# Pairing a minibinder with the strands of a DUF4279 protein

An exposed β-strand poses a particular chemical problem. Its backbone offers hydrogen bonds that almost any other strand could satisfy, so a binder must also fit the greasy, polar and charged side chains around it. Here the target is a DUF4279 domain-containing protein from Bacteroidales, and the binder is a 93-residue minibinder.

Target sequence: MKKYIYNLQISCSAEEQLDEVSKLLRIEPTKRIGNIWCLEVEETESDEYFDFVDYFLSILEGKFALLELIGVAKSDINIWFLYQYEGQCNIEFSANDLKLLGTSGVRLCISCWPSG

Starting binder: NTLEDLEALFEEVDDDNTITVNGVTVTLDGDTLTVKNSSELEYLKVTFFDVTLEDDGEEVTVPAARITFKDEDGEIELSLFATADGKMYYRVR

Predicted complex (target, then binder):
């Protein structure tokens, strides 16, 4: 079964920052990877049109200054697309999503690898 | 094709494996591509693939990516590959 995995990952320097991030964003992480606050969304190919860029950036909207005050720099924030593919992996981003990414300055990370 | 031939056609990215092309900053580290844009883009498309080459008589597979993006001035194709020693190479068309 093929899965699209989307993550908002926030790298914290200390464990107490994880709780502070949850409070600021008003959302609990789905997992914690060491000191990385991770909100993961998983979809199958039959679940279409999840705009993960807009979704994750809307959670961060208006919060960057507050995150800085608790020690989370913009460079600690990454939006991930993870996909194991058959044949070829192609992903395309719309003008709206690219404008959101560019305005926010949040890094987009993409990892696509072939199925074995 | 040999790895040497591919390296001759592409430019090596010095230090940190980060390249900026028309306001789009990329790195490729194994199967992970990072992208950050400062340009107004109409789209950005990413394709991943592996390239099998000959290196000193041995068959080698290197990860590669192709990024196509378009702004108001036109479309750019950025081709990337990474070698096992961690170096990134690129070509702009």
């Amino acid at each position: 079964m093929k899965k699209y995995i989307y993550n908002l990952q926030i790298s914290c320097s200390a464990e107490e920052q994880l709780d502070e991030v949850s409070k600021l964003l008003r959302i609990e992480p789905t997992k914690r990877i060491g000191n990385i606050w991770c909100l993961e969304v998983e979809e199958t190919e039959s679940d279409e049109y999840f705009d993960f860029v807009d979704y994750f950036l809307s959670i961060l909207e208006g919060k960057f200054a507050l995150l800085e005050l608790i020690g989370v720099a913009k460079s600690d924030i990454n939006i991930w697309f993870l996909y194991q593919y058959e044949g070829q992996c192609n992903i395309e981003f719309s003008a709206n999503d690219l404008k959101l990414l560019g305005t926010s300055g949040v890094r987009l990370c993409i990892s696509c690898w072939p199925s074995g | 094709n040999t790895l040497e031939d591919l390296e001759a056609l592409f430019e090596e990215v010095d230090d940190d494996n980060t390249i900026t092309v028309n306001g789009v900053t990329v790195t490729l580290d194994g199967d992970t591509l990072t992208v950050k844009n400062s340009s107004e883009l109409e789209y950005l498309k990413v394709t991943f693939f592996d390239v099998t080459l000959e290196d000193d008589g041995e068959e080698v597979t290197v990860p590669a990516a192709r990024i196509t993006f378009k702004d108001e001035d036109g479309e750019i194709e950025l081709s990337l590959f990474a070698t096992a020693d961690g170096k990134m190479y690129y070509r702009v068309r």

The structures are computed, and every effect on binding comes from how a prediction rates the interface, with nothing measured.

At the start, binder strand 3 pairs with the target's backbone at Leu108 and Ile110, while binder strand 4 runs along target Cys89, Ile91 and Phe93. A short binder loop connects the two near a target helix carrying Leu98 and Gly102. Each mutant is made from the best design so far, the incumbent, and compared with it.

## Strand 4 and the tip of strand 3

What does T47I do on binder strand 4?

Result: The mutant is far inferior by the score. Thr47 rests against target Gln88 and hydrogen-bonds to target Asn90. Isoleucine keeps the branched shape but has no hydroxyl, and the prediction no longer settles on a reliable complex. The lost bond may matter in this arrangement, though that is only an inference.

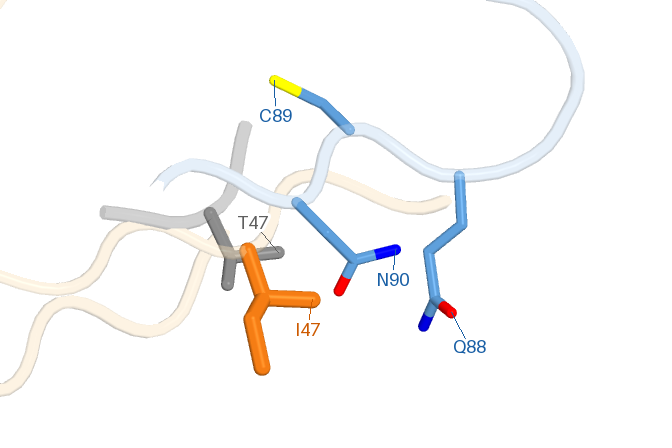
T47I beside target Gln88, Cys89 and Asn90, with the old side chain in gray, the new one in orange and target residues in blue. Dashes in these pictures mark polar contacts in a single prediction; a bond that most other predictions lack is treated as absent in the text.

How does F49H fare, two places along the same strand?

Result: It is superior by the score and becomes the incumbent. Phe49 has no consistent contact with the target, and His49 only grazes target Tyr85. The binder also shifts its position. A smaller, more polar ring may suit this spot, but so light a contact does not explain the gain.

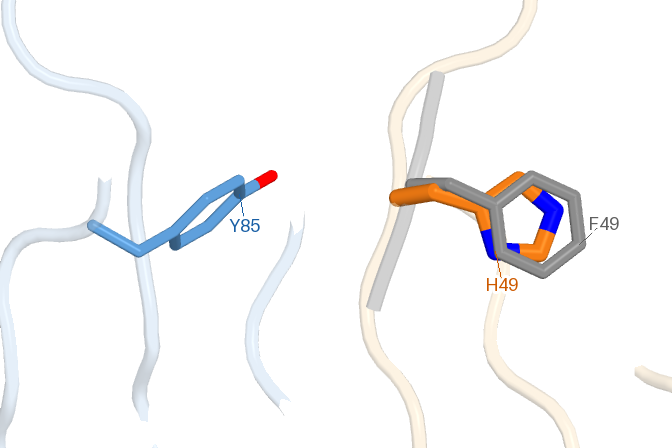
F49H with target Tyr85.

With His49 in place, what comes of Y43N on strand 4?

Result: By the score, this mutant is inferior by a wide margin. Tyr43 only brushes target Glu92, Phe93 and Leu98, yet with asparagine no dependable binding mode emerges. Those faint contacts say little about why. Asparagine favors β-strands less than tyrosine does, so the binder's own structure may be involved.

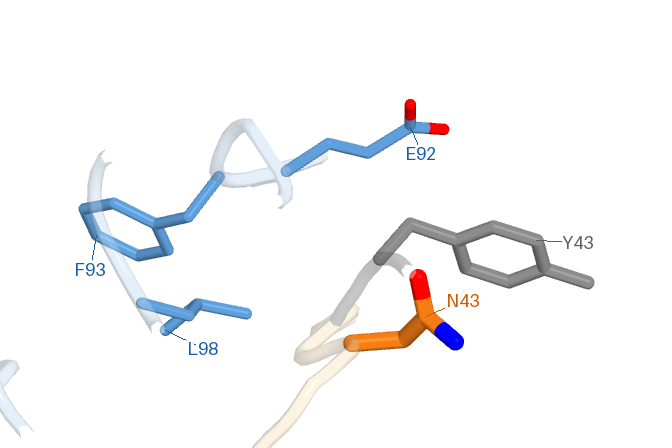
Y43N near target Glu92, Phe93 and Leu98.

What about N37D, at the tip of strand 3?

Result: The score rates it far inferior. The side chain of Asn37 hydrogen-bonds to the backbone of target Leu98, whereas the aspartate mutant cannot be placed with confidence. Aspartate has nearly the same shape, but it adds a negative charge and cannot donate a hydrogen bond. The amide's ability to donate is plausibly useful here.

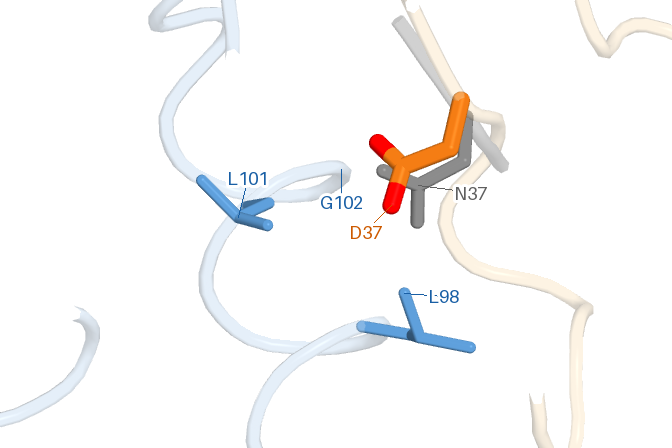
N37D beside target Leu98, Leu101 and Gly102.

How does the design respond to F48H on strand 4?

Result: The mutant is far superior by the score and takes over as incumbent, carrying both histidines. Phe48 pairs with the backbone of target Cys89 and leans on target Ile110 and Cys112. His48 keeps that pairing and packs against target Tyr85, Cys89 and Cys112. Its ring hydrogen-bonds to the Cys112 backbone, and its own backbone bonds to Tyr85. Histidine probably suits the site because it offers a flat packing surface together with polar nitrogens.

The binder moves as well, and strand 3 changes register. Binder Leu33 trades its backbone partner, target Ile110, for Cys112, and binder Asp31 reaches target Pro114. Binder Thr32 leaves target Trp80, and binder Thr34 leaves target Arg107. The gain may owe as much to this rearrangement as to the new bonds.

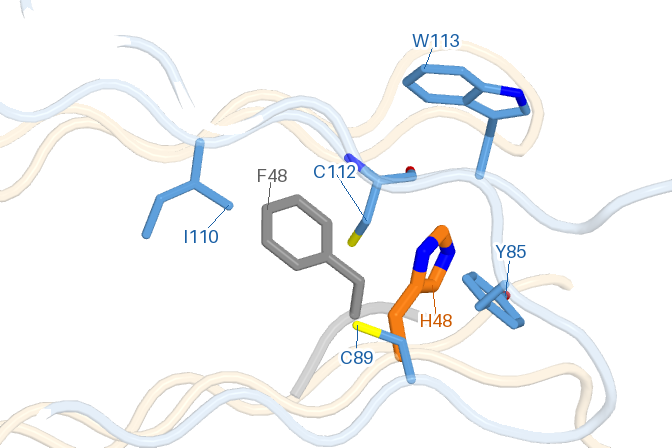
F48H among target Tyr85, Cys89, Ile110, Cys112 and Trp113.

## Side chains along the paired strands

What happens with L44F on strand 4?

Result: It proves far inferior by the score. Leu44 pairs with the backbone of target Phe93 and nestles against Phe93 and Leu98. Phenylalanine keeps that packing and also reaches target Leu108 and Ile110, but the backbone pairing disappears. The larger ring probably pushes the strands apart, a cost that extra hydrophobic contact does not repay.

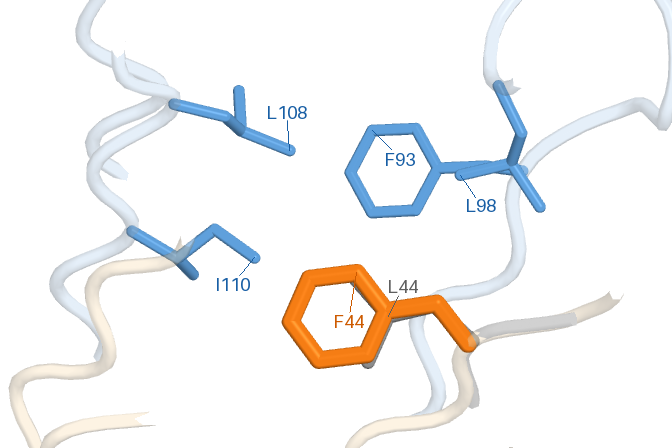
L44F among target Phe93, Leu98, Leu108 and Ile110.

Where does K36E, a charge reversal on strand 3, leave the design?

Result: Far inferior to the incumbent, by the score. Lys36 lies across target Trp80, Arg107 and Cys109, and with glutamate the predicted complex becomes uncertain. A negative charge near an arginine might look attractive on paper. However, lysine's long hydrocarbon stem may cover this surface in a way that the shorter glutamate cannot.

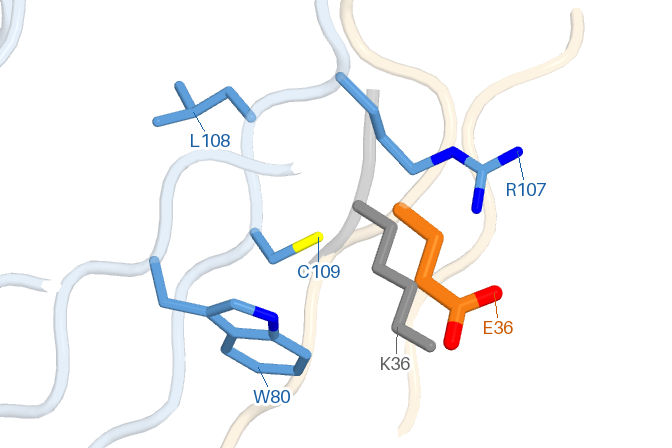
K36E, laid onto the earlier design's pose, with target Trp80, Arg107, Leu108 and Cys109.

What is the effect of L33K, earlier in strand 3?

Result: This mutant is markedly inferior by the score. Leu33 both packs against target Cys112 and pairs with its backbone. With lysine the binder shifts, and position 33 pairs with target Ile110 again. Binder Asp31 loses target Pro114, while binder Thr34 loses target Trp80 and its hydrogen bond to target Ser111. Leucine's nonpolar packing seems to help hold the register.

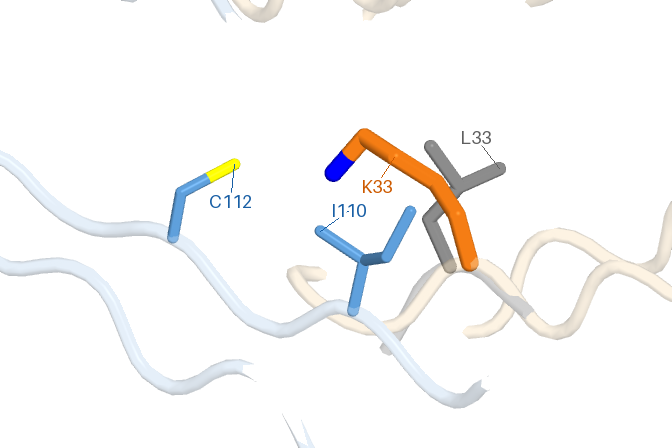
L33K with target Ile110 and Cys112, the old binder laid onto the new pose.

And K45D, a charge reversal on strand 4?

Result: The score puts it far below the incumbent. Lys45 rests on target Glu92. Aspartate still touches that residue, but now two negative charges sit close together, and binder Leu44 loses its backbone bond to target Phe93. Repulsion likely loosens the pairing, outweighing a new contact between binder Val35 and target Ile110.

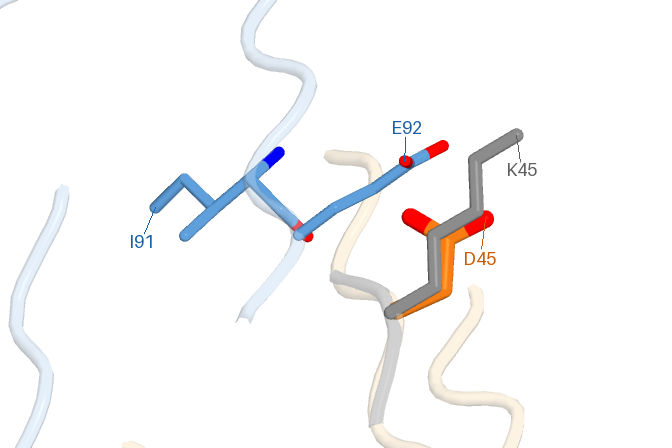
K45D opposite target Ile91 and Glu92.

## The loops and their neighboring strands

What does E40Q do in the loop between strands 3 and 4?

Result: The two designs are about level by the score, so the incumbent stays. Glu40 sits against target Gly102. Glutamine does likewise and adds a hydrogen bond to the backbone of target Leu98. That bond brings no clear predicted benefit, perhaps because water serves an exposed group just as well.

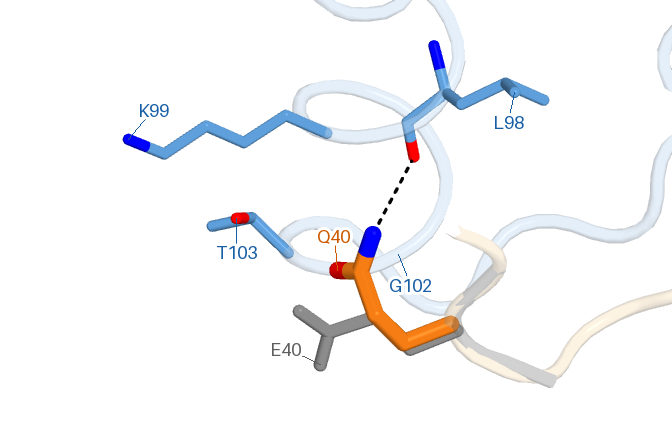
E40Q beside target Leu98, Lys99, Gly102 and Thr103.

How about D31S, in the loop leading into strand 3?

Result: It is comparable by the score and is not carried forward. Aspartate and serine both lie against target Pro114, so this contact appears to need no charge.

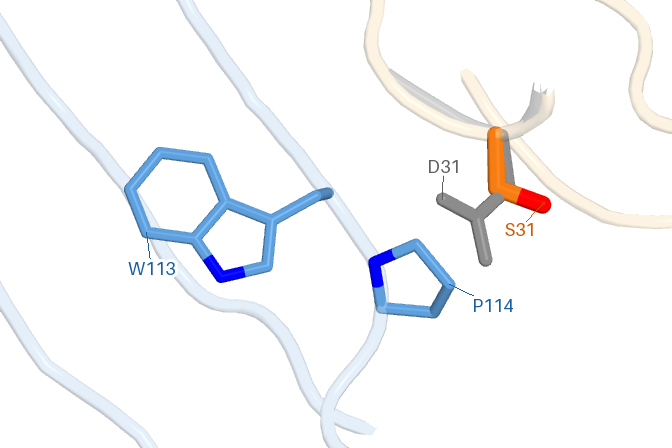
D31S near target Trp113 and Pro114.

Back on strand 4, what follows from T47W?

Result: By the score, the mutant roughly ties, and Thr47 stays. In the incumbent's present position, Thr47 only skims target Cys89 and Asn90. Tryptophan hydrogen-bonds to target Gln88, and binder His49 gains a bond to the backbone of target Gly87. There is evidently room for bulk. Threonine and tryptophan can both donate a hydrogen bond, unlike isoleucine, but T47I was made before the binder shifted, so the comparison is loose.

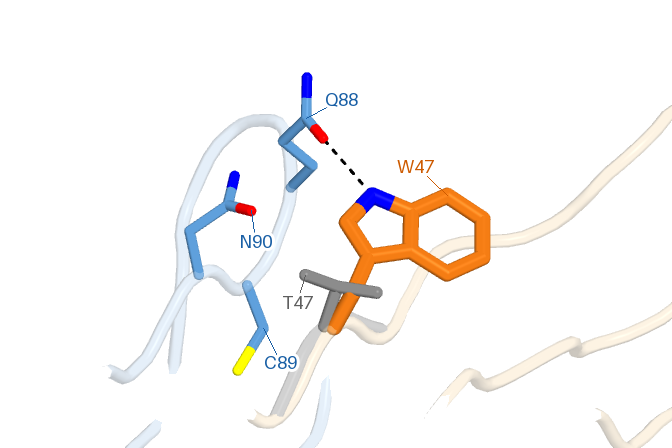
T47W with target Gln88, Cys89 and Asn90.

What does N37P do to the tip of strand 3?

Result: It is inferior by the score. Asn37 now pairs with the backbone of target Leu108. Proline, which has no backbone NH, merely packs against that residue. Three other contacts also go: binder Ser38 with target Arg107, binder Glu40 with target Gly102, and binder Leu44 with target Leu98. The rigid ring probably disturbs the adjoining loop.

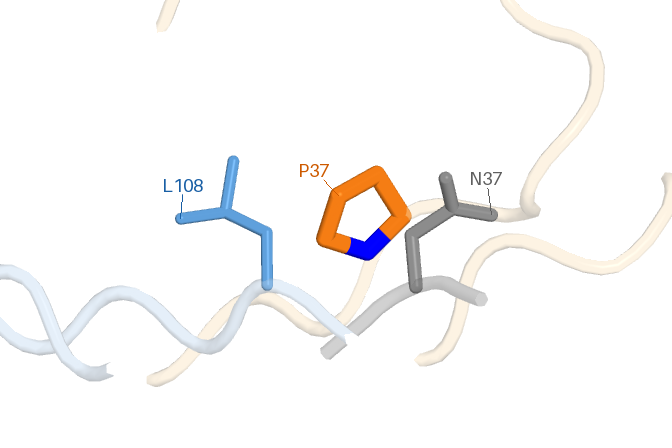
N37P next to target Leu108.

How does an aromatic ring fare in the connecting loop, as E40Y?

Result: The score is essentially unchanged, and the incumbent remains. Tyr40 keeps the contact with target Gly102 and extends to target Lys99, while binder Val35 picks up target Ile110. The added surface appears to count for little.

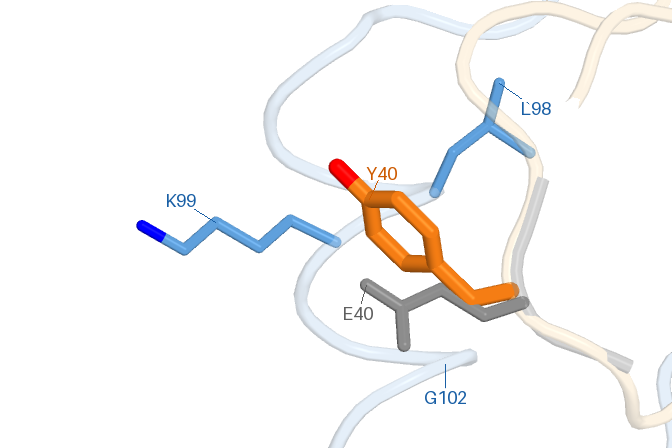
E40Y beside target Leu98, Lys99 and Gly102.

What does N37I bring to strand 3?

Result: The mutant comes out inferior by the score. Isoleucine preserves the backbone pairing with target Leu108 and adds packing against it. Even so, binder Ser38 loses target Arg107 and binder Leu44 loses target Leu98, as with proline. Backbone pairing alone therefore seems insufficient. Taken with aspartate, these mutants suggest that a small, neutral, polar side chain best supports this corner.

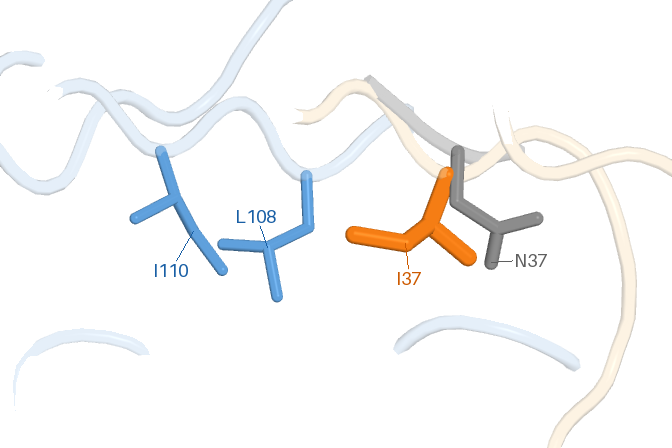
N37I with target Leu108 and Ile110.

What if the loop side chain is trimmed, with E40A?

Result: It is on a par by the score, and Glu40 is retained. Alanine hardly reaches target Gly102. Since glutamine, tyrosine and alanine all perform much like glutamate, this side chain probably contributes little to predicted binding.

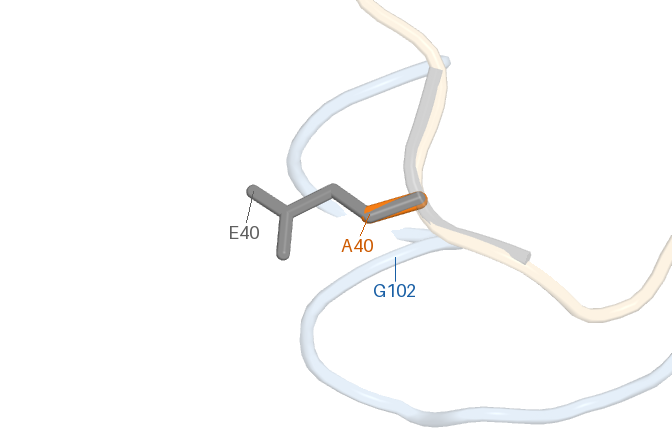
E40A near target Gly102.

One residue further along the loop, how does L41F do?

Result: The score finds it strongly inferior. Leu41 makes only glancing contact with target Leu98, and phenylalanine just grazes target Ala95 and Leu98. Binder Ser38 also loses target Arg107. These small differences do not account for so large a drop, although the ring may alter the loop's shape.

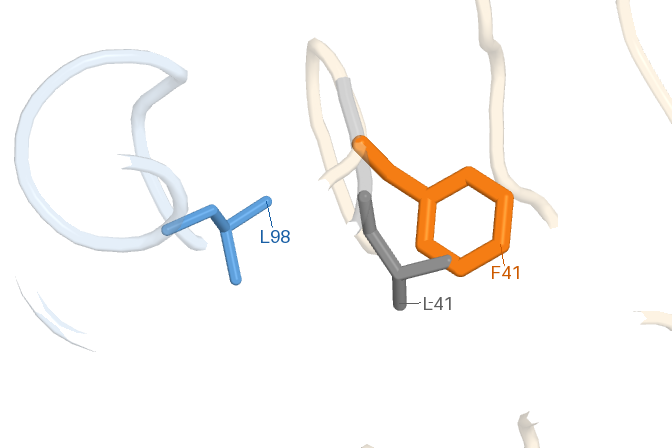
L41F near target Leu98.

What comes of removing a hydroxyl from strand 4, with Y43F?

Result: By the score, it is far inferior. In the incumbent, Tyr43 packs against target Glu92 and hydrogen-bonds to it. Phenylalanine keeps no lasting contact with the target, and binder Ser38 again loses target Arg107. Neither the ring alone nor the short, polar asparagine tried earlier replaces tyrosine, which suggests that both reach and a polar tip matter.

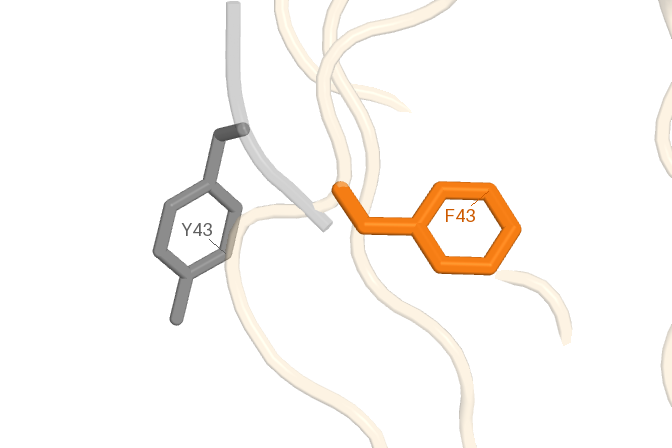
Y43F, with the old binder laid onto the new pose and no target residue close enough to be drawn.

## The interface as a whole

The best design is F49H+F48H. It is far superior to the start by the score, and its interface is predicted with confidence.

Final binder: NTLEDLEALFEEVDDDNTITVNGVTVTLDGDTLTVKNSSELEYLKVTHHDVTLEDDGEEVTVPAARITFKDEDGEIELSLFATADGKMYYRVR

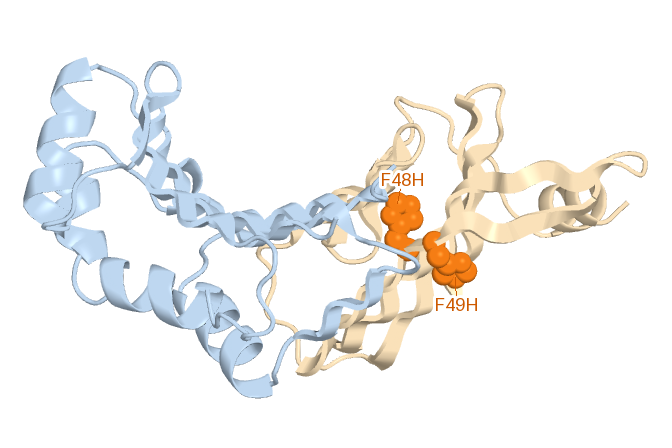
The whole final complex, with the target in pale blue, the binder in pale orange and the side chains that differ from the start as orange spheres.

The predictions favor a binder that pairs with two target strands at once. Binder residues 33, 35 and 37 bond to the backbone of target Cys112, Ile110 and Leu108, while binder residues 44, 46 and 48 bond to target Phe93, Ile91 and Cys89.

On this framework, the clearest preference is for histidine at binder position 48, where it can both pack and hydrogen-bond near target Tyr85 and Cys112. Histidine is also favored at 49, for less obvious reasons. Leucine suits position 33 against target Cys112 and position 44 against target Phe93 and Leu98. Lysine suits position 36, across target Trp80, Arg107 and Cys109, while Tyr43 and Lys45 of the binder complement target Glu92. The neutral amide of binder Asn37 is preferred to every replacement tried.

Binder position 40 is permissive, position 31 accepts serine, and position 47 accepts tryptophan, though isoleucine fares badly there in the starting design. The predictions disfavor acids at 36, 37 and 45, lysine at 33, proline or isoleucine at 37, phenylalanine at 41 and 44, and the loss of tyrosine at 43. Above all, they discourage gaining side-chain contact at the expense of backbone pairing.